Designing an antibody Fv against a bacterial DUF3791 domain-containing protein

The target was a bacterial DUF3791 domain-containing protein: MIHCAEKEMDFCIFLIHKLAESWGKSTPEAYKIISDSNILDEYIIPCFDTLHTLGAEYLVEDVTEFVREKGVAL

The starting Fv had these heavy (HC) and light (LC) chains, each numbered sequentially: VH: EVQLVQSGAEVKKPGESLKISCKGSGYKEPSRREGWVRQMPGKGLEWMGYIHLSTSLARYSEKFKVQVTISADKSISTAYLQWSSLKASDTAMYYCARIHYGKDVPGGRYVWGQGTLVTVSS VL: DIVMTQTPLSLSVTPGQPASISCRSSQSLVEFGGFNFLHWYLQKPGQSPQLLIYEATKRASGVPDRFSGSGSGTDFTLKISRVEAEDVGVYYCMQSYQPIETFGQGTKVEIK

Backbone model:
């Protein structure tokens, strides 16, 4: 559905900004980190239905720990 | 099919240590967070804390922060709840739970273990 | 921790009559996109909790339409339009807004 795809995009933009803020990085850099690690394409987007039920603090912690699990320094 | 299986019921005396377990199976990426919930006899549900299985980052409710330790062994998809010195007031049912992540699974659904009854009495 | 306060703590209901349970949070549970991070669970006797309503108003899969949720921000309500014998158990609201999740005290629903 167009509404589902639009909500997923808006969610990703929101989350990228929250991650950037938490990591002390620019939004393009935060995007690159989650894109290059495949977290965006394999976790964030596919699991939108679950993830959007969690507040920003939960999401930032969850993604941050996943990025660290992948071996990426922040 | 995601499933959580907890270790069996325990009968202990005050002052003894205890470590109970929660083993997950059927998980696909990225199920990584596991929490523990206490239910005292005739009382409500209380989140105790949770752990990220791969990094061992744990967070505790203020109420439980010094009373229990949550740990994990990712290699066997298992999380643990442990006490160094049990009290009679630790008598309760303990549930583990993990959020099931997946496409078209709205509502952030927790999968729950069957519960572990811990009885602490003289 | 976010404190969740349920009222009443106990309900005794004649079969076929409505029931209403209130949940109040110590802070707003609304963020991104207007979503309310408030969920309702039912724990039937001898069972693990099961999800009924997520995001304040949305029924989980397989939940009958006699269950409805409403509210936003800090004040939320679960309604059962006609209580049936299978609805007996303890109902909990739960917030997922920030770590650690917290439950309300629970509302025990019994049949008269």

All structures and binding outcomes here were predicted, not measured.

In round 1, HC Pro30→Tyr/His52→Tyr produced tighter predicted binding. HC Tyr52 kept the histidine's hydrogen bond to target Glu61 and its contact with Glu65, and the larger ring also reached Asp62. HC Tyr30 met target Cys47, where proline had made no lasting contact. The added surface may have helped, and the variant became the running best.

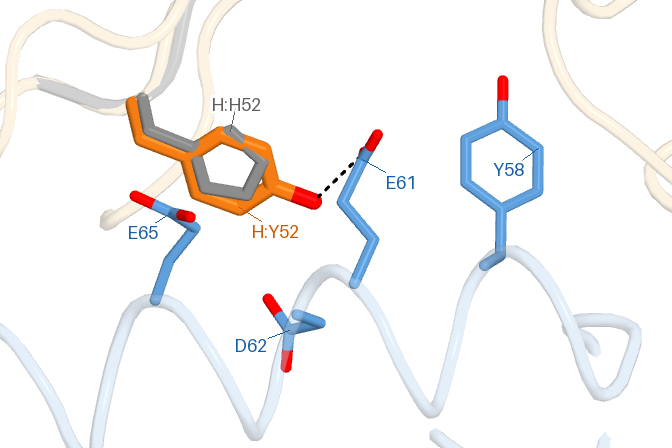
HC His52→Tyr, with the old side chain gray, the new one orange and target Tyr58, Glu61, Asp62 and Glu65 blue. Only one of the repeated predictions is pictured each time, with dashes for its possible hydrogen bonds; the discussion ignores those that don't recur across predictions.

For LC Phe35→Tyr/Glu101→Pro in round 2, the predicted binding verdict was favorable. LC Tyr35 lay against target His52, as phenylalanine had. LC Pro101 gave up glutamate's hydrogen bonds to target Tyr58, which bonded to HC Tyr101 instead. Removing a negative charge near an acidic target helix was a plausible benefit. Both edits were carried forward.

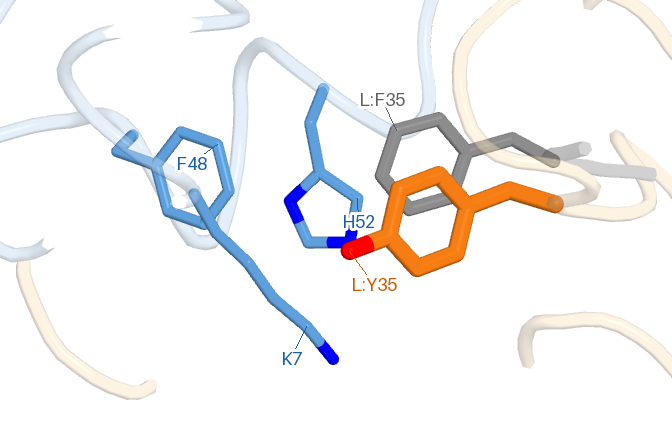
LC Phe35→Tyr with target Lys7, Phe48 and His52.

With HC Tyr101→Val and LC Phe32→Asp/Gln98→Glu in round 3, the binder was expected to bind more tightly. HC Val101 lost the hydrogen bond to target Tyr58 but nestled among Tyr43, Thr50 and Leu51 and added Cys47. LC Asp32 lost phenylalanine's contacts with target Asp10, Phe11 and Phe14, and LC Glu98 had no steady partner. These contacts did not clearly explain the gain. All three edits were kept.

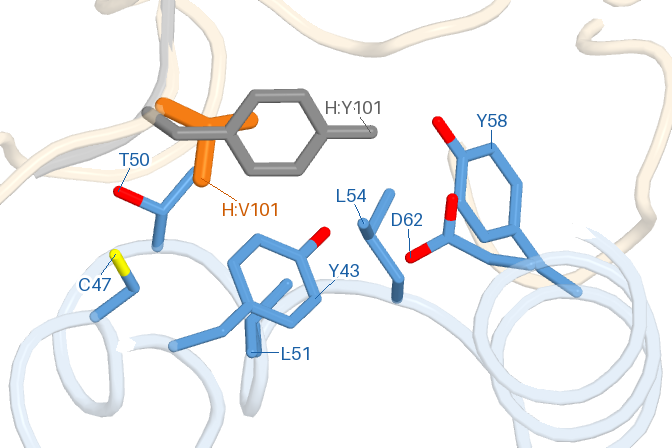
HC Tyr101→Val with target Tyr43, Cys47, Thr50, Leu51 and Tyr58.

In predicted binding, round 4's variant, HC Arg59→Lys/Val105→Tyr with LC Tyr97→Asn, was severely impaired. HC Lys59 preserved the salt bridge to target Glu61, but HC Tyr105 lost valine's backbone-to-backbone hydrogen bond with target Thr50. LC Asn97 only grazed target Gly55, where tyrosine had rested. Either loss could have contributed, and the edits were dropped.

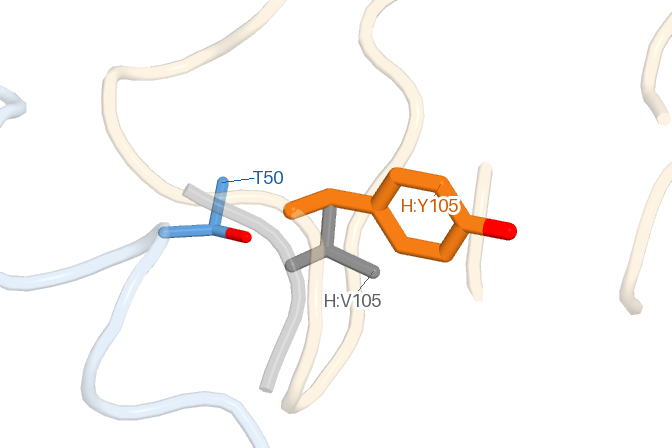
HC Val105→Tyr beside target Thr50.

In round 5, HC Arg59→Tyr with LC Ser96→Thr was predicted to perform far worse than the running best. HC Tyr59 still touched target Glu61 but could not form arginine's salt bridge. LC Thr96 retained serine's hydrogen bond to the target Thr53 backbone. The lost charge or threonine's extra methyl may have been costly, and neither edit was kept.

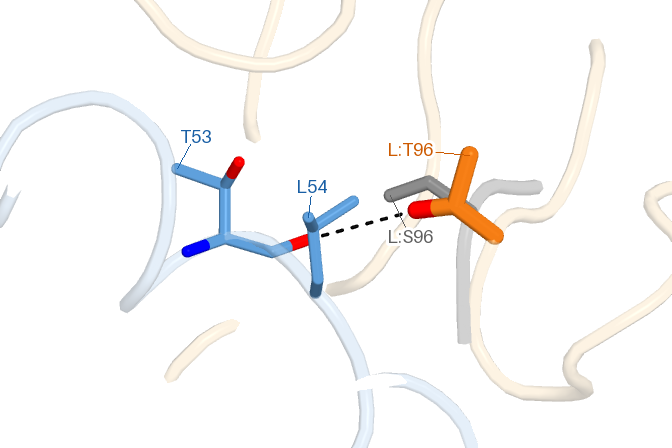
LC Ser96→Thr with target Thr53 and Leu54.

Round 6's HC Asp104→Asn with LC Pro99→Phe produced much weaker predicted binding and was discarded. HC Asn104 removed a like-charge pairing with target Asp49, and LC Phe99 extended proline's contact with target Glu57 to Tyr58 and Glu61. Neither change looked harmful from the contacts, so the loop may have needed proline's rigidity.

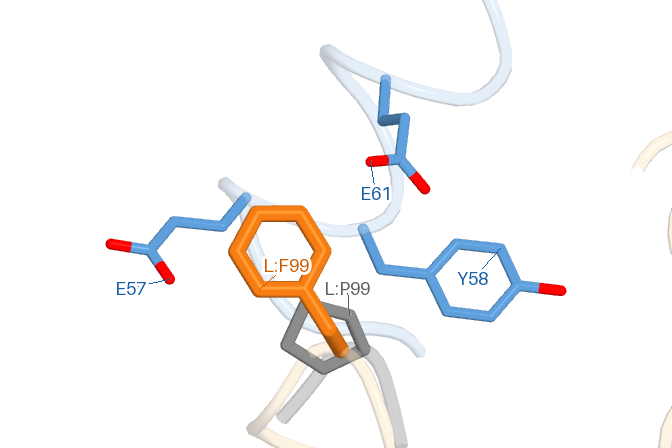
LC Pro99→Phe with target Glu57, Tyr58 and Glu61.

For HC Gly102→Ala with LC Pro99→Ala in round 7, the computed verdict was strongly unfavorable. HC Ala102, like glycine, only brushed the target, while LC Ala99 stayed against target Glu57 and added a backbone hydrogen bond. The contacts offered little explanation, though replacing glycine or proline can alter a loop's shape. The running best stood.

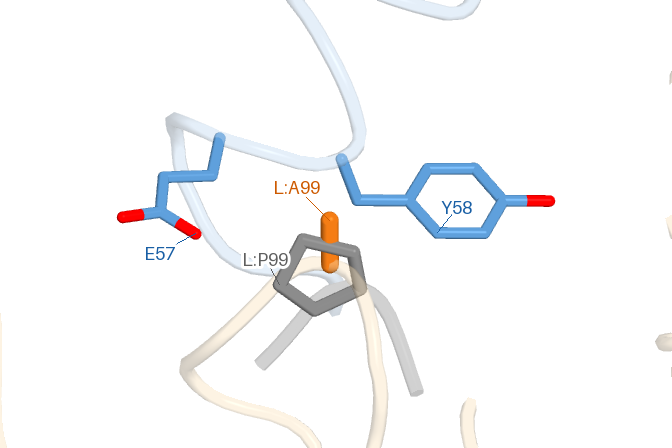
LC Pro99→Ala with target Glu57 and Tyr58.

With HC Arg59→His/Ile99→Arg and LC Tyr35→Gln in round 8, the binder was expected to bind far less tightly. HC His59 lost the salt bridge to target Glu61. HC Arg99 set a charged side chain against nonpolar target Leu54, which isoleucine had only skimmed. These changes may have outweighed the new hydrogen bonds from LC Gln35 to target His52. No edit was retained.

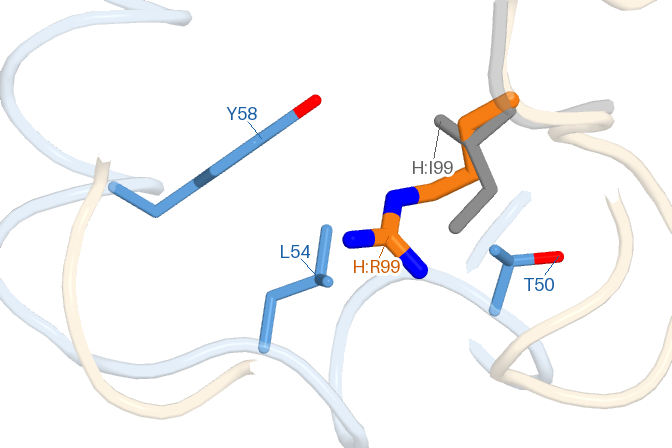
HC Ile99→Arg with target Thr50, Leu54 and Tyr58.

In modelled binding, round 9's LC Gly33→Asn/Phe37→Leu variant was improved. LC Asn33 reached target Phe14, which glycine had not, and LC Glu31 also settled against that ring. LC Leu37 held target Thr53 and Leu54 but released Gly55, while HC Gly107 gained a main-chain hydrogen bond with target Asp49. The smaller leucine may have let nearby loops sit closer. This became the running best.

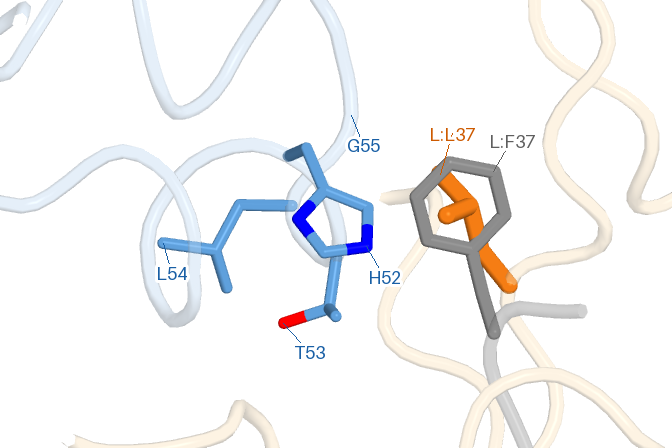
LC Phe37→Leu with target His52, Thr53, Leu54 and Gly55.

In round 10, HC Tyr50→Gly with LC Leu37→Gln was predicted to perform worse than the running best and was set aside. Glycine removed tyrosine's packing and hydrogen bond with target Glu61. LC Gln37 added hydrogen bonds to the target backbone at His52 and Leu54, apparently without making up the difference.

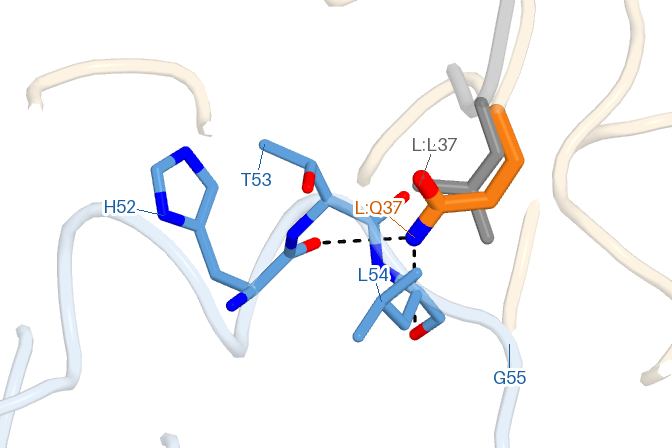
LC Leu37→Gln with target His52, Thr53, Leu54 and Gly55.

Round 11's HC Tyr30→Val/Ser54→Asp left predicted binding essentially unaltered. HC Tyr30 by then had no stable target contact, and neither did valine. HC Asp54 traded serine's hydrogen bond to target Glu69 for a like-charge pairing, so the outcome suggested a forgiving site. The edits were not adopted.

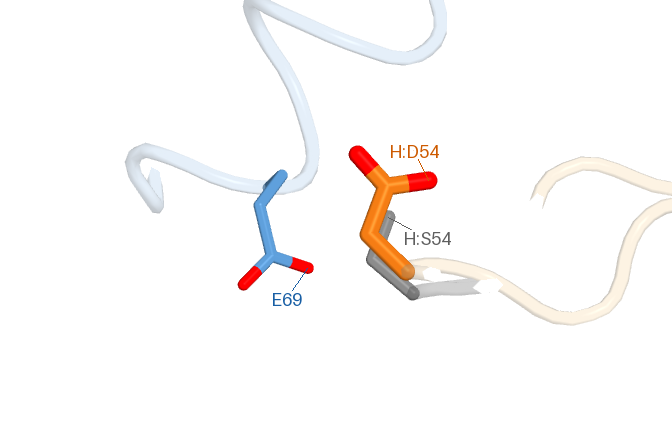
HC Ser54→Asp beside target Glu69.

For HC Arg33→Val/Val101→Gln in round 12, the predicted verdict was neutral. HC Val33 stayed against target Tyr58 but lost the salt bridge to Glu61. HC Gln101 hydrogen-bonded to target Tyr43 while leaving Cys47 and Thr50. Gains elsewhere, including a salt bridge from HC Lys74 to target Glu69, may have balanced the losses. The running best remained.

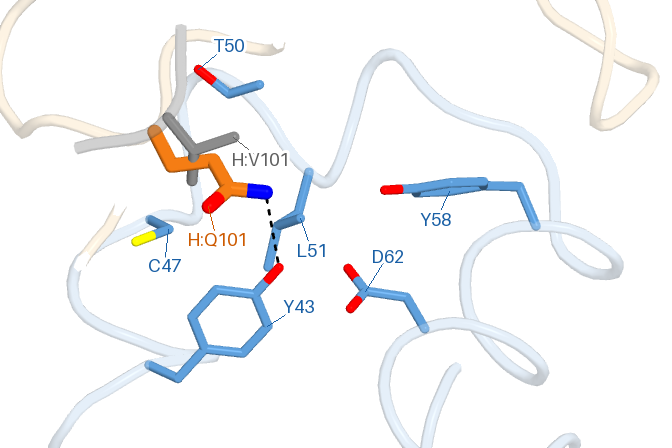
HC Val101→Gln with target Tyr43, Cys47, Thr50 and Leu51.

With HC Arg33→Trp/Glu34→Met in round 13, the binder was expected to bind about as tightly. HC Trp33 gave up the salt bridge to target Glu61 but lay against Tyr58 and hydrogen-bonded to it. Neither residue at HC position 34 engaged the target. A salt bridge from HC Arg59 to target Glu57 possibly helped compensate. Neither edit was kept.

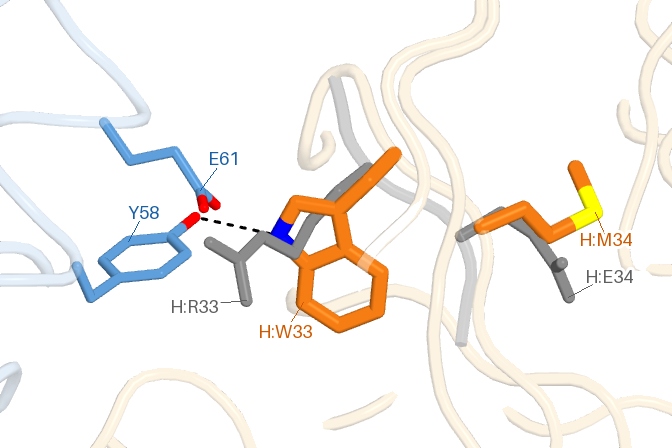
HC Arg33→Trp/Glu34→Met with target Tyr58 and Glu61.

In computed binding, round 14's HC Thr55→Ser/Lys103→Pro variant was roughly unchanged and was not taken forward. HC Ser55 lost threonine's packing against target Glu65 but kept the hydrogen bond, suggesting that a hydroxyl sufficed. HC Pro103, like lysine, made only glancing contact with target Pro46 and Cys47.

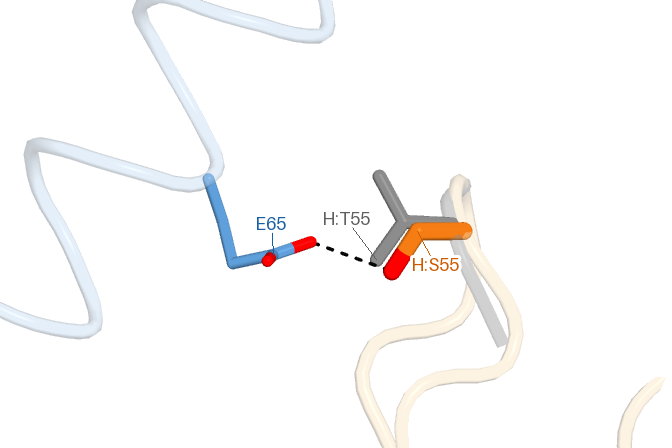
HC Thr55→Ser beside target Glu65.

In round 15, LC Tyr35→Asn/Ser96→Met was predicted to perform worse than the running best and was dropped. LC Asn35 replaced ring packing against target His52 with a hydrogen bond to its backbone. LC Met96 touched target Leu54 but lost serine's hydrogen bonds to the Thr53 and Gly55 backbone. Methionine was perhaps too bulky for that close approach.

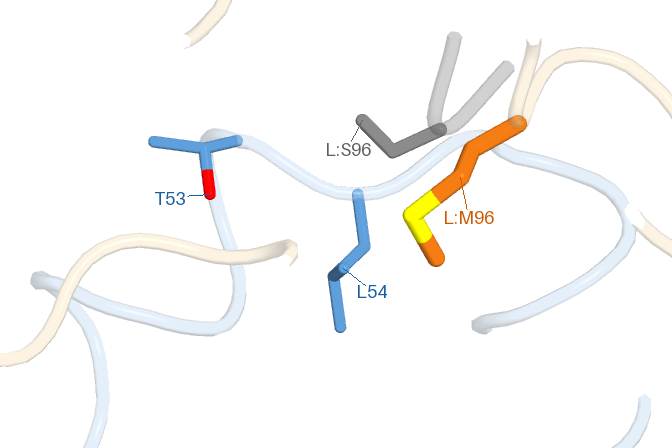
LC Ser96→Met with target Thr53 and Leu54.

The best design overall came from round 9 and carried HC Pro30→Tyr/His52→Tyr/Tyr101→Val and LC Phe32→Asp/Gly33→Asn/Phe35→Tyr/Phe37→Leu/Gln98→Glu/Glu101→Pro. It was predicted to bind far better than the start, with a confidently modelled interface. Its sequence was: VH: EVQLVQSGAEVKKPGESLKISCKGSGYKEYSRREGWVRQMPGKGLEWMGYIYLSTSLARYSEKFKVQVTISADKSISTAYLQWSSLKASDTAMYYCARIHVGKDVPGGRYVWGQGTLVTVSS VL: DIVMTQTPLSLSVTPGQPASISCRSSQSLVEDNGYNLLHWYLQKPGQSPQLLIYEATKRASGVPDRFSGSGSGTDFTLKISRVEAEDVGVYYCMQSYEPIPTFGQGTKVEIK

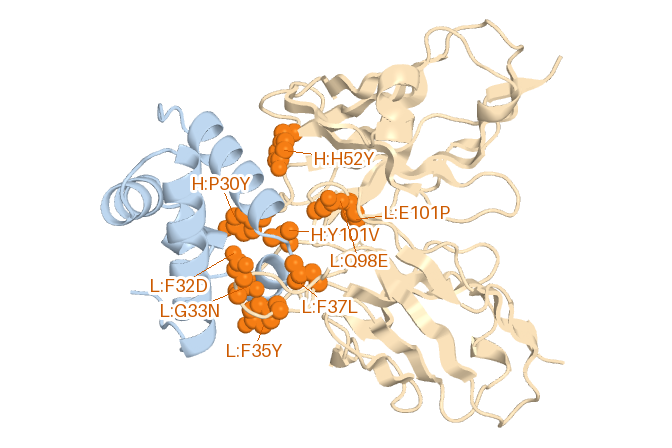
The final complex, with the target pale blue, the binder pale orange and side chains differing from the start as orange spheres.

Because edits always came in groups, the preferences at single positions remained inferences. Along the target's acidic helix, the predictions favored positive charges and hydroxyl groups. HC Arg33, Tyr50, Tyr52 and Arg59 surrounded target Glu61, HC Arg32 paired with target Asp62, and HC Thr55 and Ser54 hydrogen-bonded to target Glu65 and Glu69, respectively.

Along target Cys47 to Gly55, they favored compact side chains and backbone pairing. HC Val101 and LC Leu37 supplied nonpolar contact, HC Val105, HC Gly107 and LC Ser96 bonded to the target's main chain, and LC Tyr35 offered a ring to target His52. LC Glu31, Asp32 and Asn33 gathered around target Phe14, and in the final model LC Asp32 also formed a salt bridge with target Lys18.

The predictions tolerated the changes tried at HC positions 33, 54 and 55, as well as glutamine at HC position 101. They disfavored every variant that replaced HC Arg59, even with lysine, or that replaced HC Tyr50, LC Ser96 or LC Pro99. Variants that removed the ring at LC position 35 or enlarged HC position 99, 102 or 105 also fell behind, even when they gained hydrogen bonds.